A tryptophan on one of the target's loops marks the site studied here, alongside strands bearing serines, a tyrosine and another tryptophan. The target is a U2A'/phosphoprotein 32 family A C-terminal domain-containing protein from Protostomia, possibly a single domain of it, and the binder is an 89-residue minibinder. Every structure and every statement about binding below comes from computation, with no experimental measurement behind it.

Target sequence: MPCFSLTVYNTEGENENIGHKIDHMTKRQRVMVKLNEALVLARSRATGLENVRKFNCWGSDLTDIRIIRRMTNVQVLSLSVNKISTLSDVSYCKNLEELYIRKNDVRNLNEICYLKSLPKLRILWLADNPCAAEEQYRMTVLKHLPNLQKLDNVRK

Starting binder sequence: MKKSEEEKLEELIEDLLQFFQEKKAINGSSEVTFSESDVNKISQYFFKATKNPYLSKTFRRLLKELEKHGISPEELEKRIKKKLKELLR

This is the structural model for those sequences.
């Protein structure tokens, strides 16, 4: 749910059938890199996803991080320098304190609305995403995430 | 379409510096240490970006030298730039 008014149905005003076909063709040409459970457990040396507290997958060309929805106790996520385009999966990490997702592919600043449900989130790095080029980027983020202590390594 | 090699290297340097700042922020310490996993990921990233195994190996060695030392972002930047000048000669 977007927390401010920026609703985009589609760029061409087309119905679901046409948009679905275009998405399918574009997806076939795209390289998808999915984060899986085995990789998470190996890197974190954890016995289960619920036991992971800090996770680092920097610079791994990730596009799909849905598995983090099962990491309900993670406190620190380092996902900078990937190709992640949505913050929706991060909203499942209710104990998250620090999110480093610099230099990814998050295009719409409305994506920060997914982070509003994270009561412990105090540090966010979102710089070098397309959404960070928005006019009033810093003010908008701090307005909608008032509990942040640092944004892009600069204190509030 | 393809950026000049100089511009590409400058982007890679900036990415590396940001990685160090991110690592420092996560650790909450003025000293930055790197696991073998960190060194491997950075080396693989540079290789994928440049297709140059010599450059990748050189950065791997640099990161291993820095593994046990605390380094300010300014000193790290100087060392990276110095090493790049040596490699580009």

The binder's first helix lays Phe19 against that loop tryptophan, the target's Trp58. On the same helix, Asp15 forms salt bridges with target Arg102 and Lys103, and Glu22 hydrogen-bonds to target Ser78 and Ser80. From the second helix, Tyr45 rests on target Val81 and Lys48 pairs with target Asp61. Each trial makes one or more swaps in the binder and is compared with the working design, the best found up to that point.

The first trial, Lys41Met, is predicted to strengthen binding. Lys41, on the second helix, holds a positive charge close to the target's Arg43, whereas methionine packs against Arg43, Asn56, Cys57 and Trp58. The gain probably comes from replacing a repulsion with a flexible, nonpolar chain that fits this surface. Met41 enters the working design.

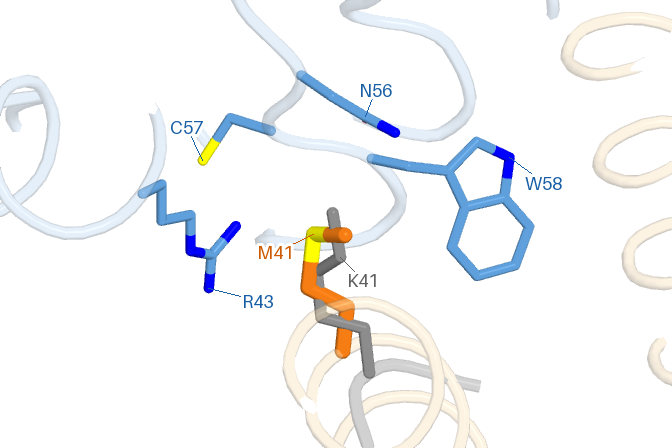
Lys41Met beside target Arg43, Asn56, Cys57 and Trp58, with the old side chain gray, the new one orange and target residues blue. These views use one predicted model apiece and draw its polar contacts as dashes; the text follows the consensus of the predictions, so the two can differ.

Glu22Met/Met41Tyr comes out far behind in the prediction, and the binder cannot be placed reliably. Methionine cannot reproduce the hydrogen bonds from Glu22 to the target's serines, and tyrosine puts a rigid ring where Met41 was packed. This trial cannot apportion the loss between them.

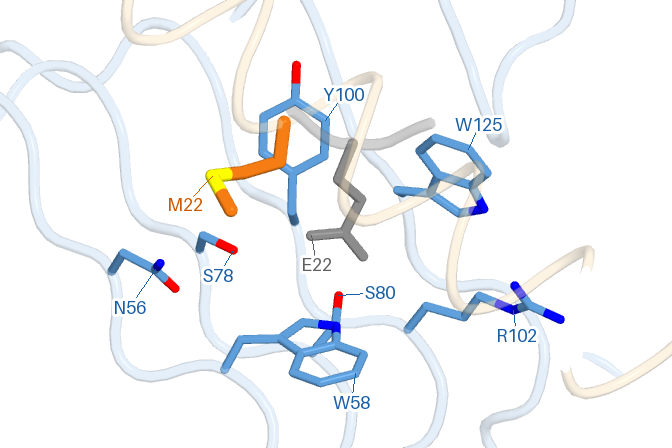
Glu22Met with target Ser78, Ser80, Tyr100 and Trp125.

Glu22Asp is expected to reduce affinity sharply, leaving the binding geometry uncertain. Glutamate reaches target Ser78 and Ser80 while lying against Tyr100 and Trp125. Aspartate has the same charge but is one methylene shorter, which suggests that reach matters here.

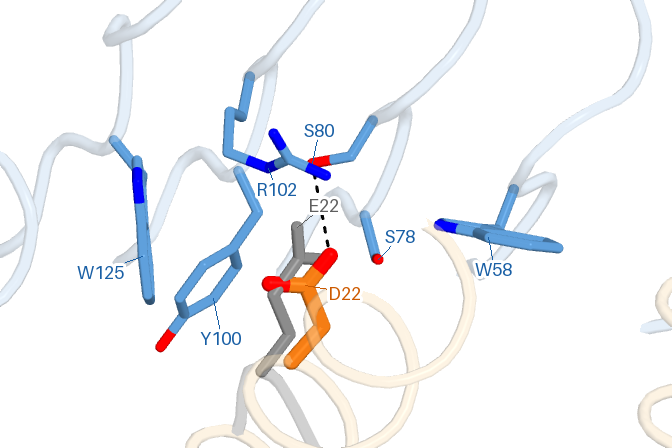
Glu22Asp near target Ser78, Ser80, Tyr100 and Trp125.

Asp15Gln/Phe19Val is predicted to be severely damaging, and no trustworthy arrangement of the complex emerges. In the working design, Asp15 touches target Trp58 and pairs with Arg102 and Lys103, while Phe19 also leans on Trp58. The swaps remove a charge and an aromatic ring together, so neither can be singled out.

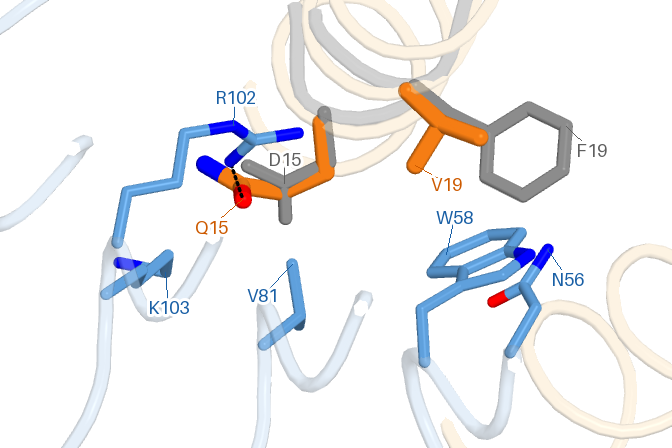
Asp15Gln/Phe19Val with target Trp58, Arg102 and Lys103.

Asp15Ser is predicted to weaken binding. Serine still touches target Trp58 and makes a hydrogen bond to Lys103, but the salt bridges to Arg102 and Lys103 are gone. A small hydroxyl seems to replace only part of what the larger polar group offers.

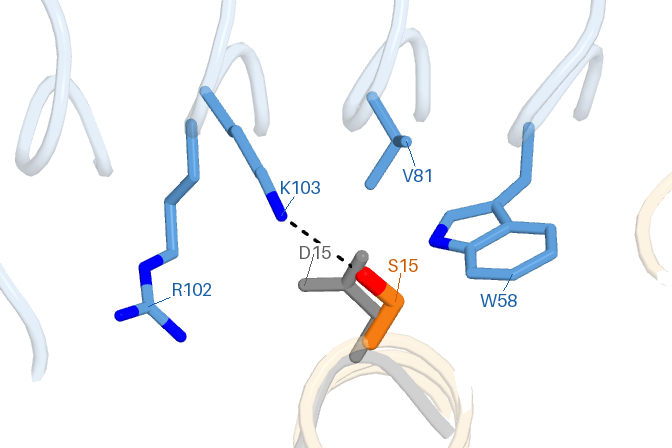
Asp15Ser facing target Trp58, Arg102 and Lys103.

With Glu22Gln, the design comes out behind in the prediction. Glutamine keeps the hydrogen bonds to target Ser78 and Ser80 and the packing on Tyr100 and Trp125, so the contacts alone do not explain the loss. One possibility is that a carboxylate accepts stronger hydrogen bonds from the serine hydroxyls than a neutral amide does.

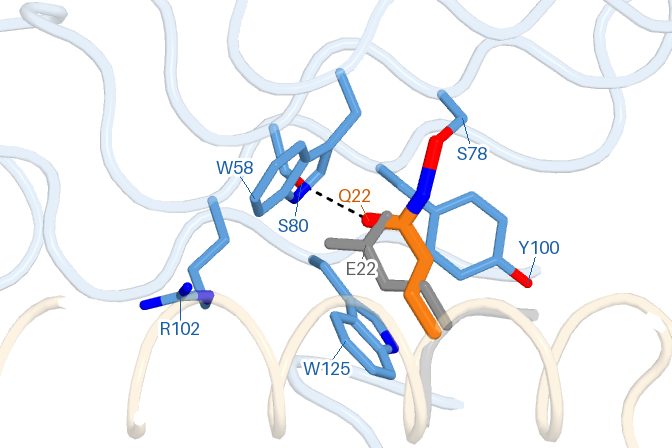
Glu22Gln among target Ser78, Ser80, Tyr100 and Trp125.

Asp15Tyr is predicted to diminish binding greatly, and the model no longer settles on a dependable complex. Beyond giving up aspartate's salt bridges, tyrosine may simply be too bulky for the space beside target Trp58, Arg102 and Lys103.

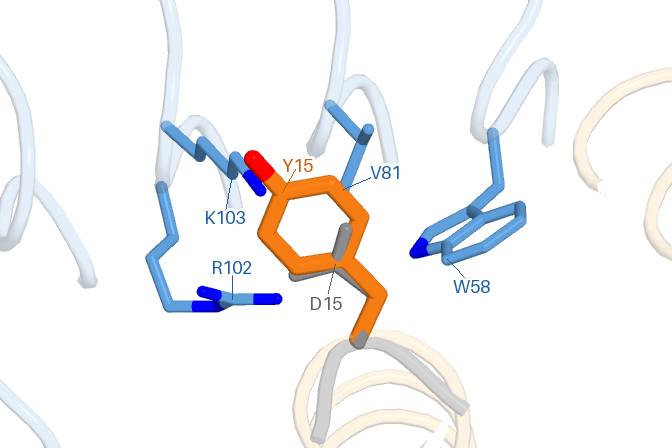
Asp15Tyr, laid onto the earlier design's pose, with target Trp58, Val81, Arg102 and Lys103.

Met41Tyr, now on its own, is expected to reduce affinity substantially. Tyrosine hydrogen-bonds to target Arg43 but loses methionine's packing across Arg43, Asn56, Cys57 and Trp58. Elsewhere, binder Gln18 and Ile26 pick up target Trp125 and Lys54, respectively, while Asp15 stops packing on Lys103. The ring apparently fits poorly and shifts the interface, at a cost the new hydrogen bond does not repay.

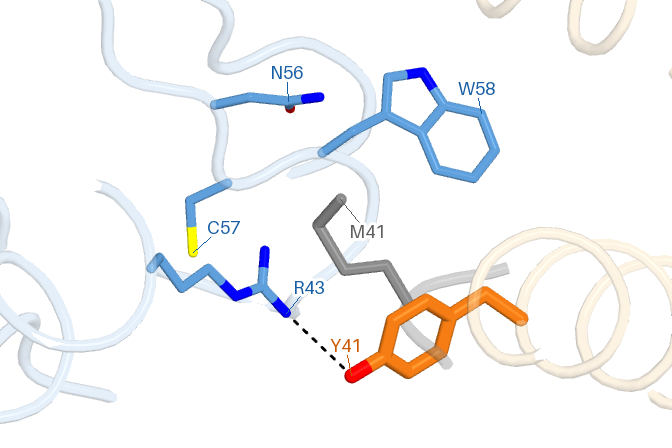
Met41Tyr with target Arg43, Asn56, Cys57 and Trp58.

Glu11Met is predicted to be tolerated, with essentially no change. Glu11, on the first helix, forms a salt bridge with target Lys103, and methionine makes no lasting contact. That bridge therefore seems to contribute little, as is common for ion pairs exposed to water. The working design keeps Glu11.

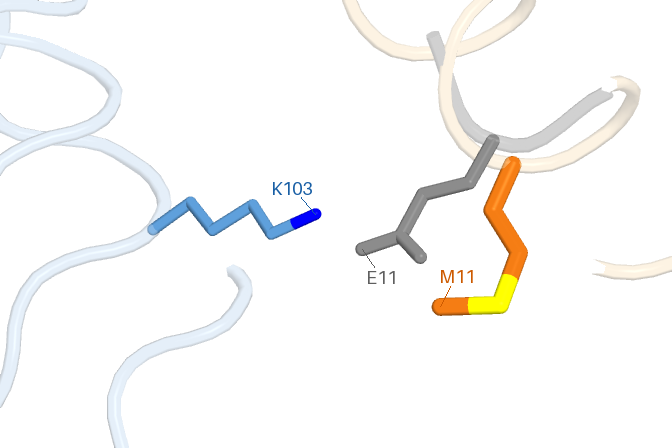
Glu11Met near target Lys103.

Asp15Gly is predicted to weaken binding. With no side chain, the position only grazes target Trp58 and has nothing to offer Arg102 or Lys103, while binder Ala25 shifts from target Tyr100 to Trp125. The lost interactions probably account for the decline, and glycine may also loosen the helix.

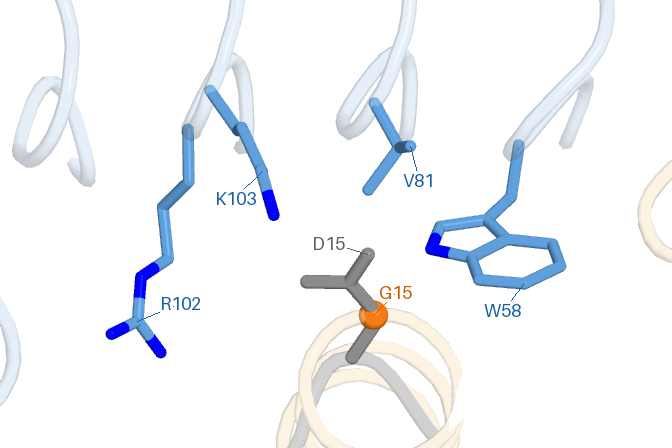
Asp15Gly beside target Trp58, Arg102 and Lys103.

The prediction puts Glu22Ser far behind, with no credible placement of the binder. Serine is polar, but probably much too short to reach the target's serines or to lie along Tyr100 and Trp125. This agrees with the length requirement suggested by aspartate.

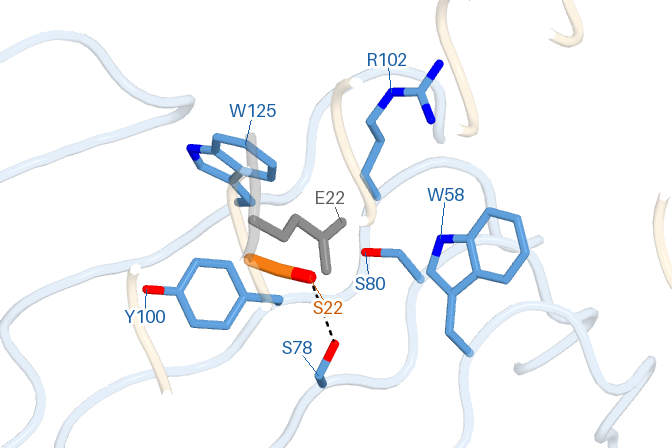
Glu22Ser with target Ser78, Ser80, Tyr100 and Trp125.

Glu11Lys is predicted to diminish binding. The salt bridge to target Lys103 disappears and the new lysine finds no stable partner, although binder Ile26 gains contact with target Lys54 and binder Ser37 hydrogen-bonds to target Arg43. Since methionine loses the same bridge without penalty, the likelier cause is the positive charge introduced near Lys103.

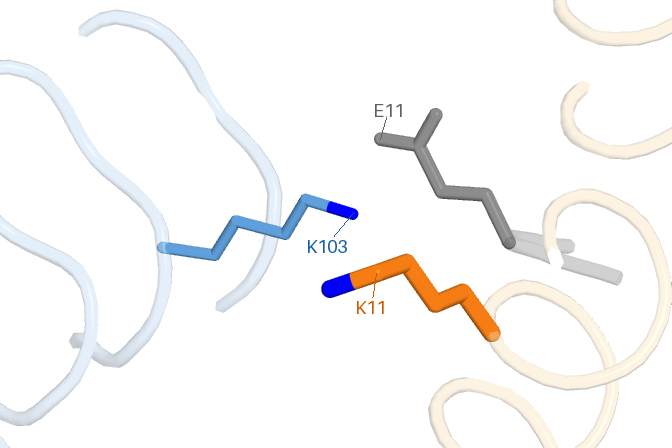
Glu11Lys near target Lys103.

Glu22Asp/Ser37Asn is expected to reduce affinity steeply, and the modelled complex is unreliable. Ser37, on the second helix, only brushes target Arg43. Glu22Asp already causes a large loss alone, so this trial shows only that Asn37 does not rescue it.

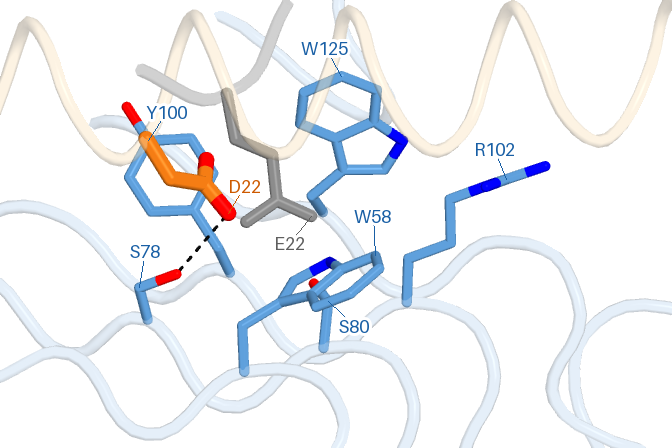
Glu22Asp beside target Ser78, Ser80, Tyr100 and Trp125.

Asp15Val/Met41Glu is predicted to be highly damaging, with the binder's position left unresolved. Valine offers no polar group to target Arg102 and Lys103. Glutamate might in principle pair with target Arg43, but it puts a charge where methionine packs against Cys57 and Trp58. Either swap, or both, could be responsible.

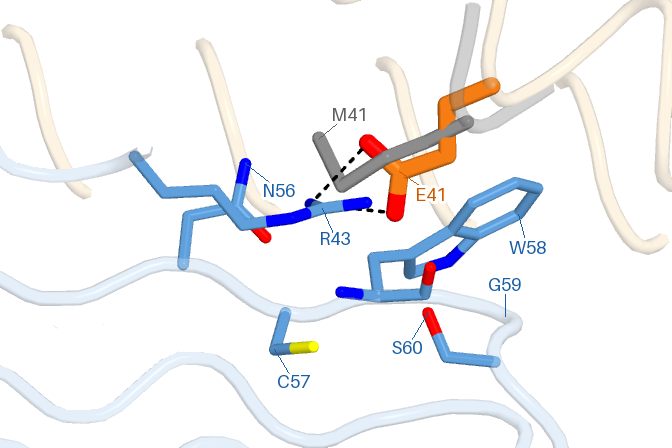
Met41Glu with target Arg43, Asn56, Cys57 and Trp58.

Leu9Lys comes out ahead in the prediction. Neither side chain at this first-helix position makes a persistent contact with the target, although a hydrogen bond appears between binder Asp38 and target Asn56. Any effect is presumably indirect, and the contacts do not establish its cause. Lys9 is carried forward.

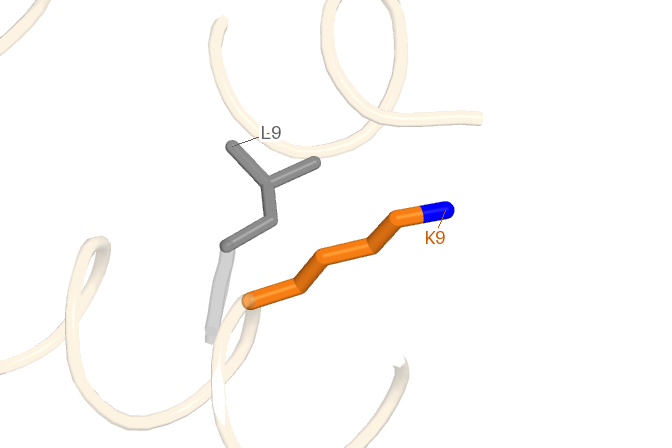
Leu9Lys, with no target residue close enough to be drawn.

Asp15Asn/Gln18Asn is predicted to boost binding. Asn15 packs on target Val81 and Lys103, giving up aspartate's salt bridges and its contact with Trp58. Asn18 hydrogen-bonds to target Trp58, where Gln18 lay against Arg102. Binder Glu14 now pairs with Arg102, though it also sits near the like-charged target Asp128, and the bond from binder Asp38 to target Asn56 is lost.

Neither swap can take the credit alone, but a charge at position 15 is evidently dispensable in this setting. Asparagine may suit because it preserves aspartate's size and polarity while Glu14 takes over the arginine. Both swaps join the working design.

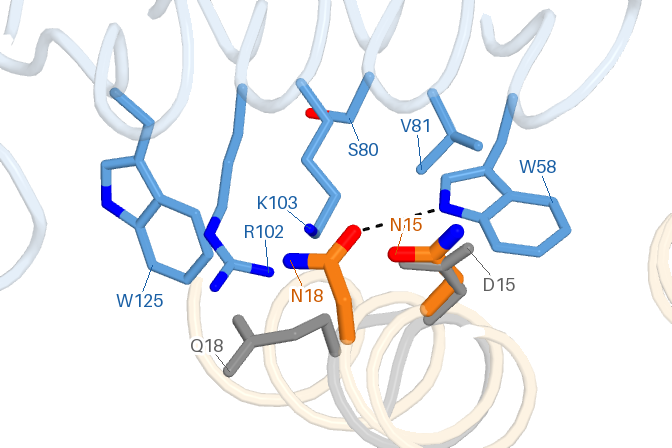
Asp15Asn/Gln18Asn with target Trp58, Val81, Arg102 and Lys103.

Ser4Thr/Ala25Glu leaves predicted binding about where it was. Position 4, in a loop, stays clear of the target with either residue. Glu25 retains alanine's packing on target Tyr100 and Trp125, extends it to Ile123 and forms a salt bridge with Lys150, while binder Leu16 gains contact with target Trp58. The cost of partly burying a charge may offset these additions, and the swaps are not kept.

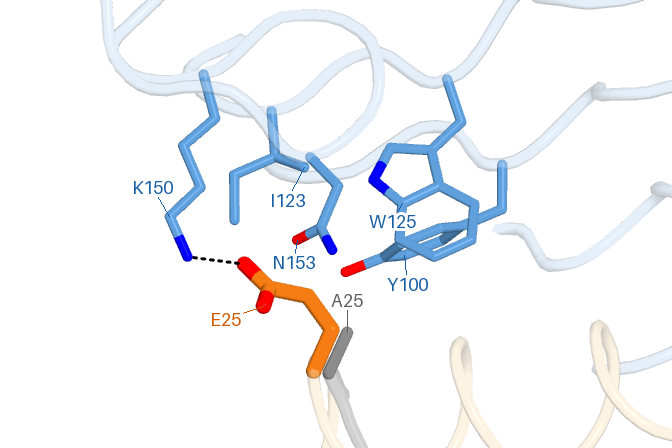
Ala25Glu with target Tyr100, Ile123, Trp125 and Lys150.

Lys23Glu/Ile42Leu is predicted to be tolerated, without a net gain. Glu23 hydrogen-bonds to target Asn56, where lysine had no regular partner, and Leu42, on the second helix, packs on target Trp58, which isoleucine only skims. Binder Gln21 gains contacts with target Arg102 and Trp125, but Glu14 loses its salt bridge to Arg102. Gains and losses may cancel, and the working design stands.

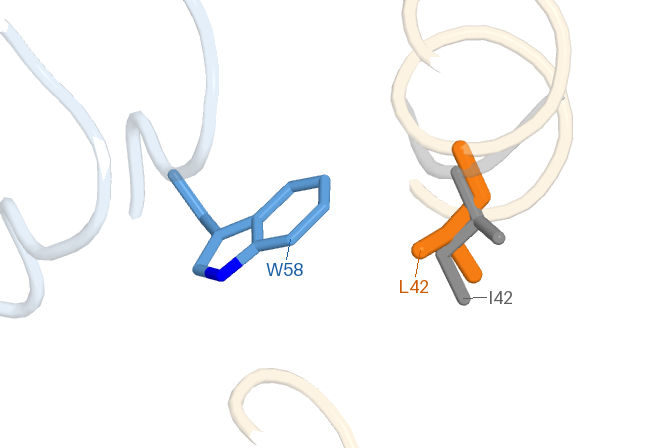
Ile42Leu against target Trp58.

The best design overall thus carries Leu9Lys/Asp15Asn/Gln18Asn/Lys41Met. It comes out far ahead of the starting binder in the prediction, and its interface is modelled with confidence.

Final binder sequence: MKKSEEEKKEELIENLLNFFQEKKAINGSSEVTFSESDVNMISQYFFKATKNPYLSKTFRRLLKELEKHGISPEELEKRIKKKLKELLR

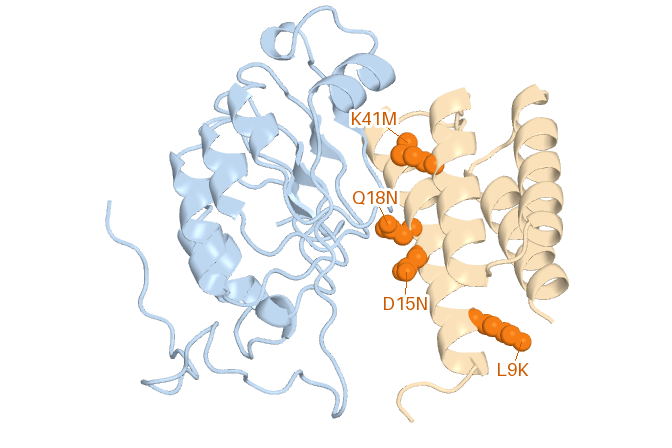
The whole final complex, with the target pale blue, the binder pale orange and the side chains that differ from the start as orange spheres.

For this target, the predictions favor a binder that surrounds Trp58, here with packing from Phe19, Met41 and Tyr45 and a hydrogen bond from Asn18. Position 41 does best with flexible, nonpolar methionine rather than lysine or tyrosine. Position 22 calls for both the length and the charge of glutamate, which in the final model bonds to target Ser80 and lies against Tyr100 and Trp125. Position 15 suits a compact polar side chain, either aspartate or, together with Asn18, asparagine. Binder Ala25 and Ile26 cover target Tyr100, and binder Glu14 and Lys48 pair with target Arg102 and Asp61, though these contacts are not tested in isolation. Away from the interface, lysine is preferred to leucine at position 9.

The predictions argue against shortening or neutralizing Glu22, putting tyrosine at position 15 or 41, shrinking position 15 to serine or glycine, and placing a positive charge at position 11 or 41, near the target's Lys103 and Arg43. They also suggest that extra contacts around the edges of the site bring no automatic benefit.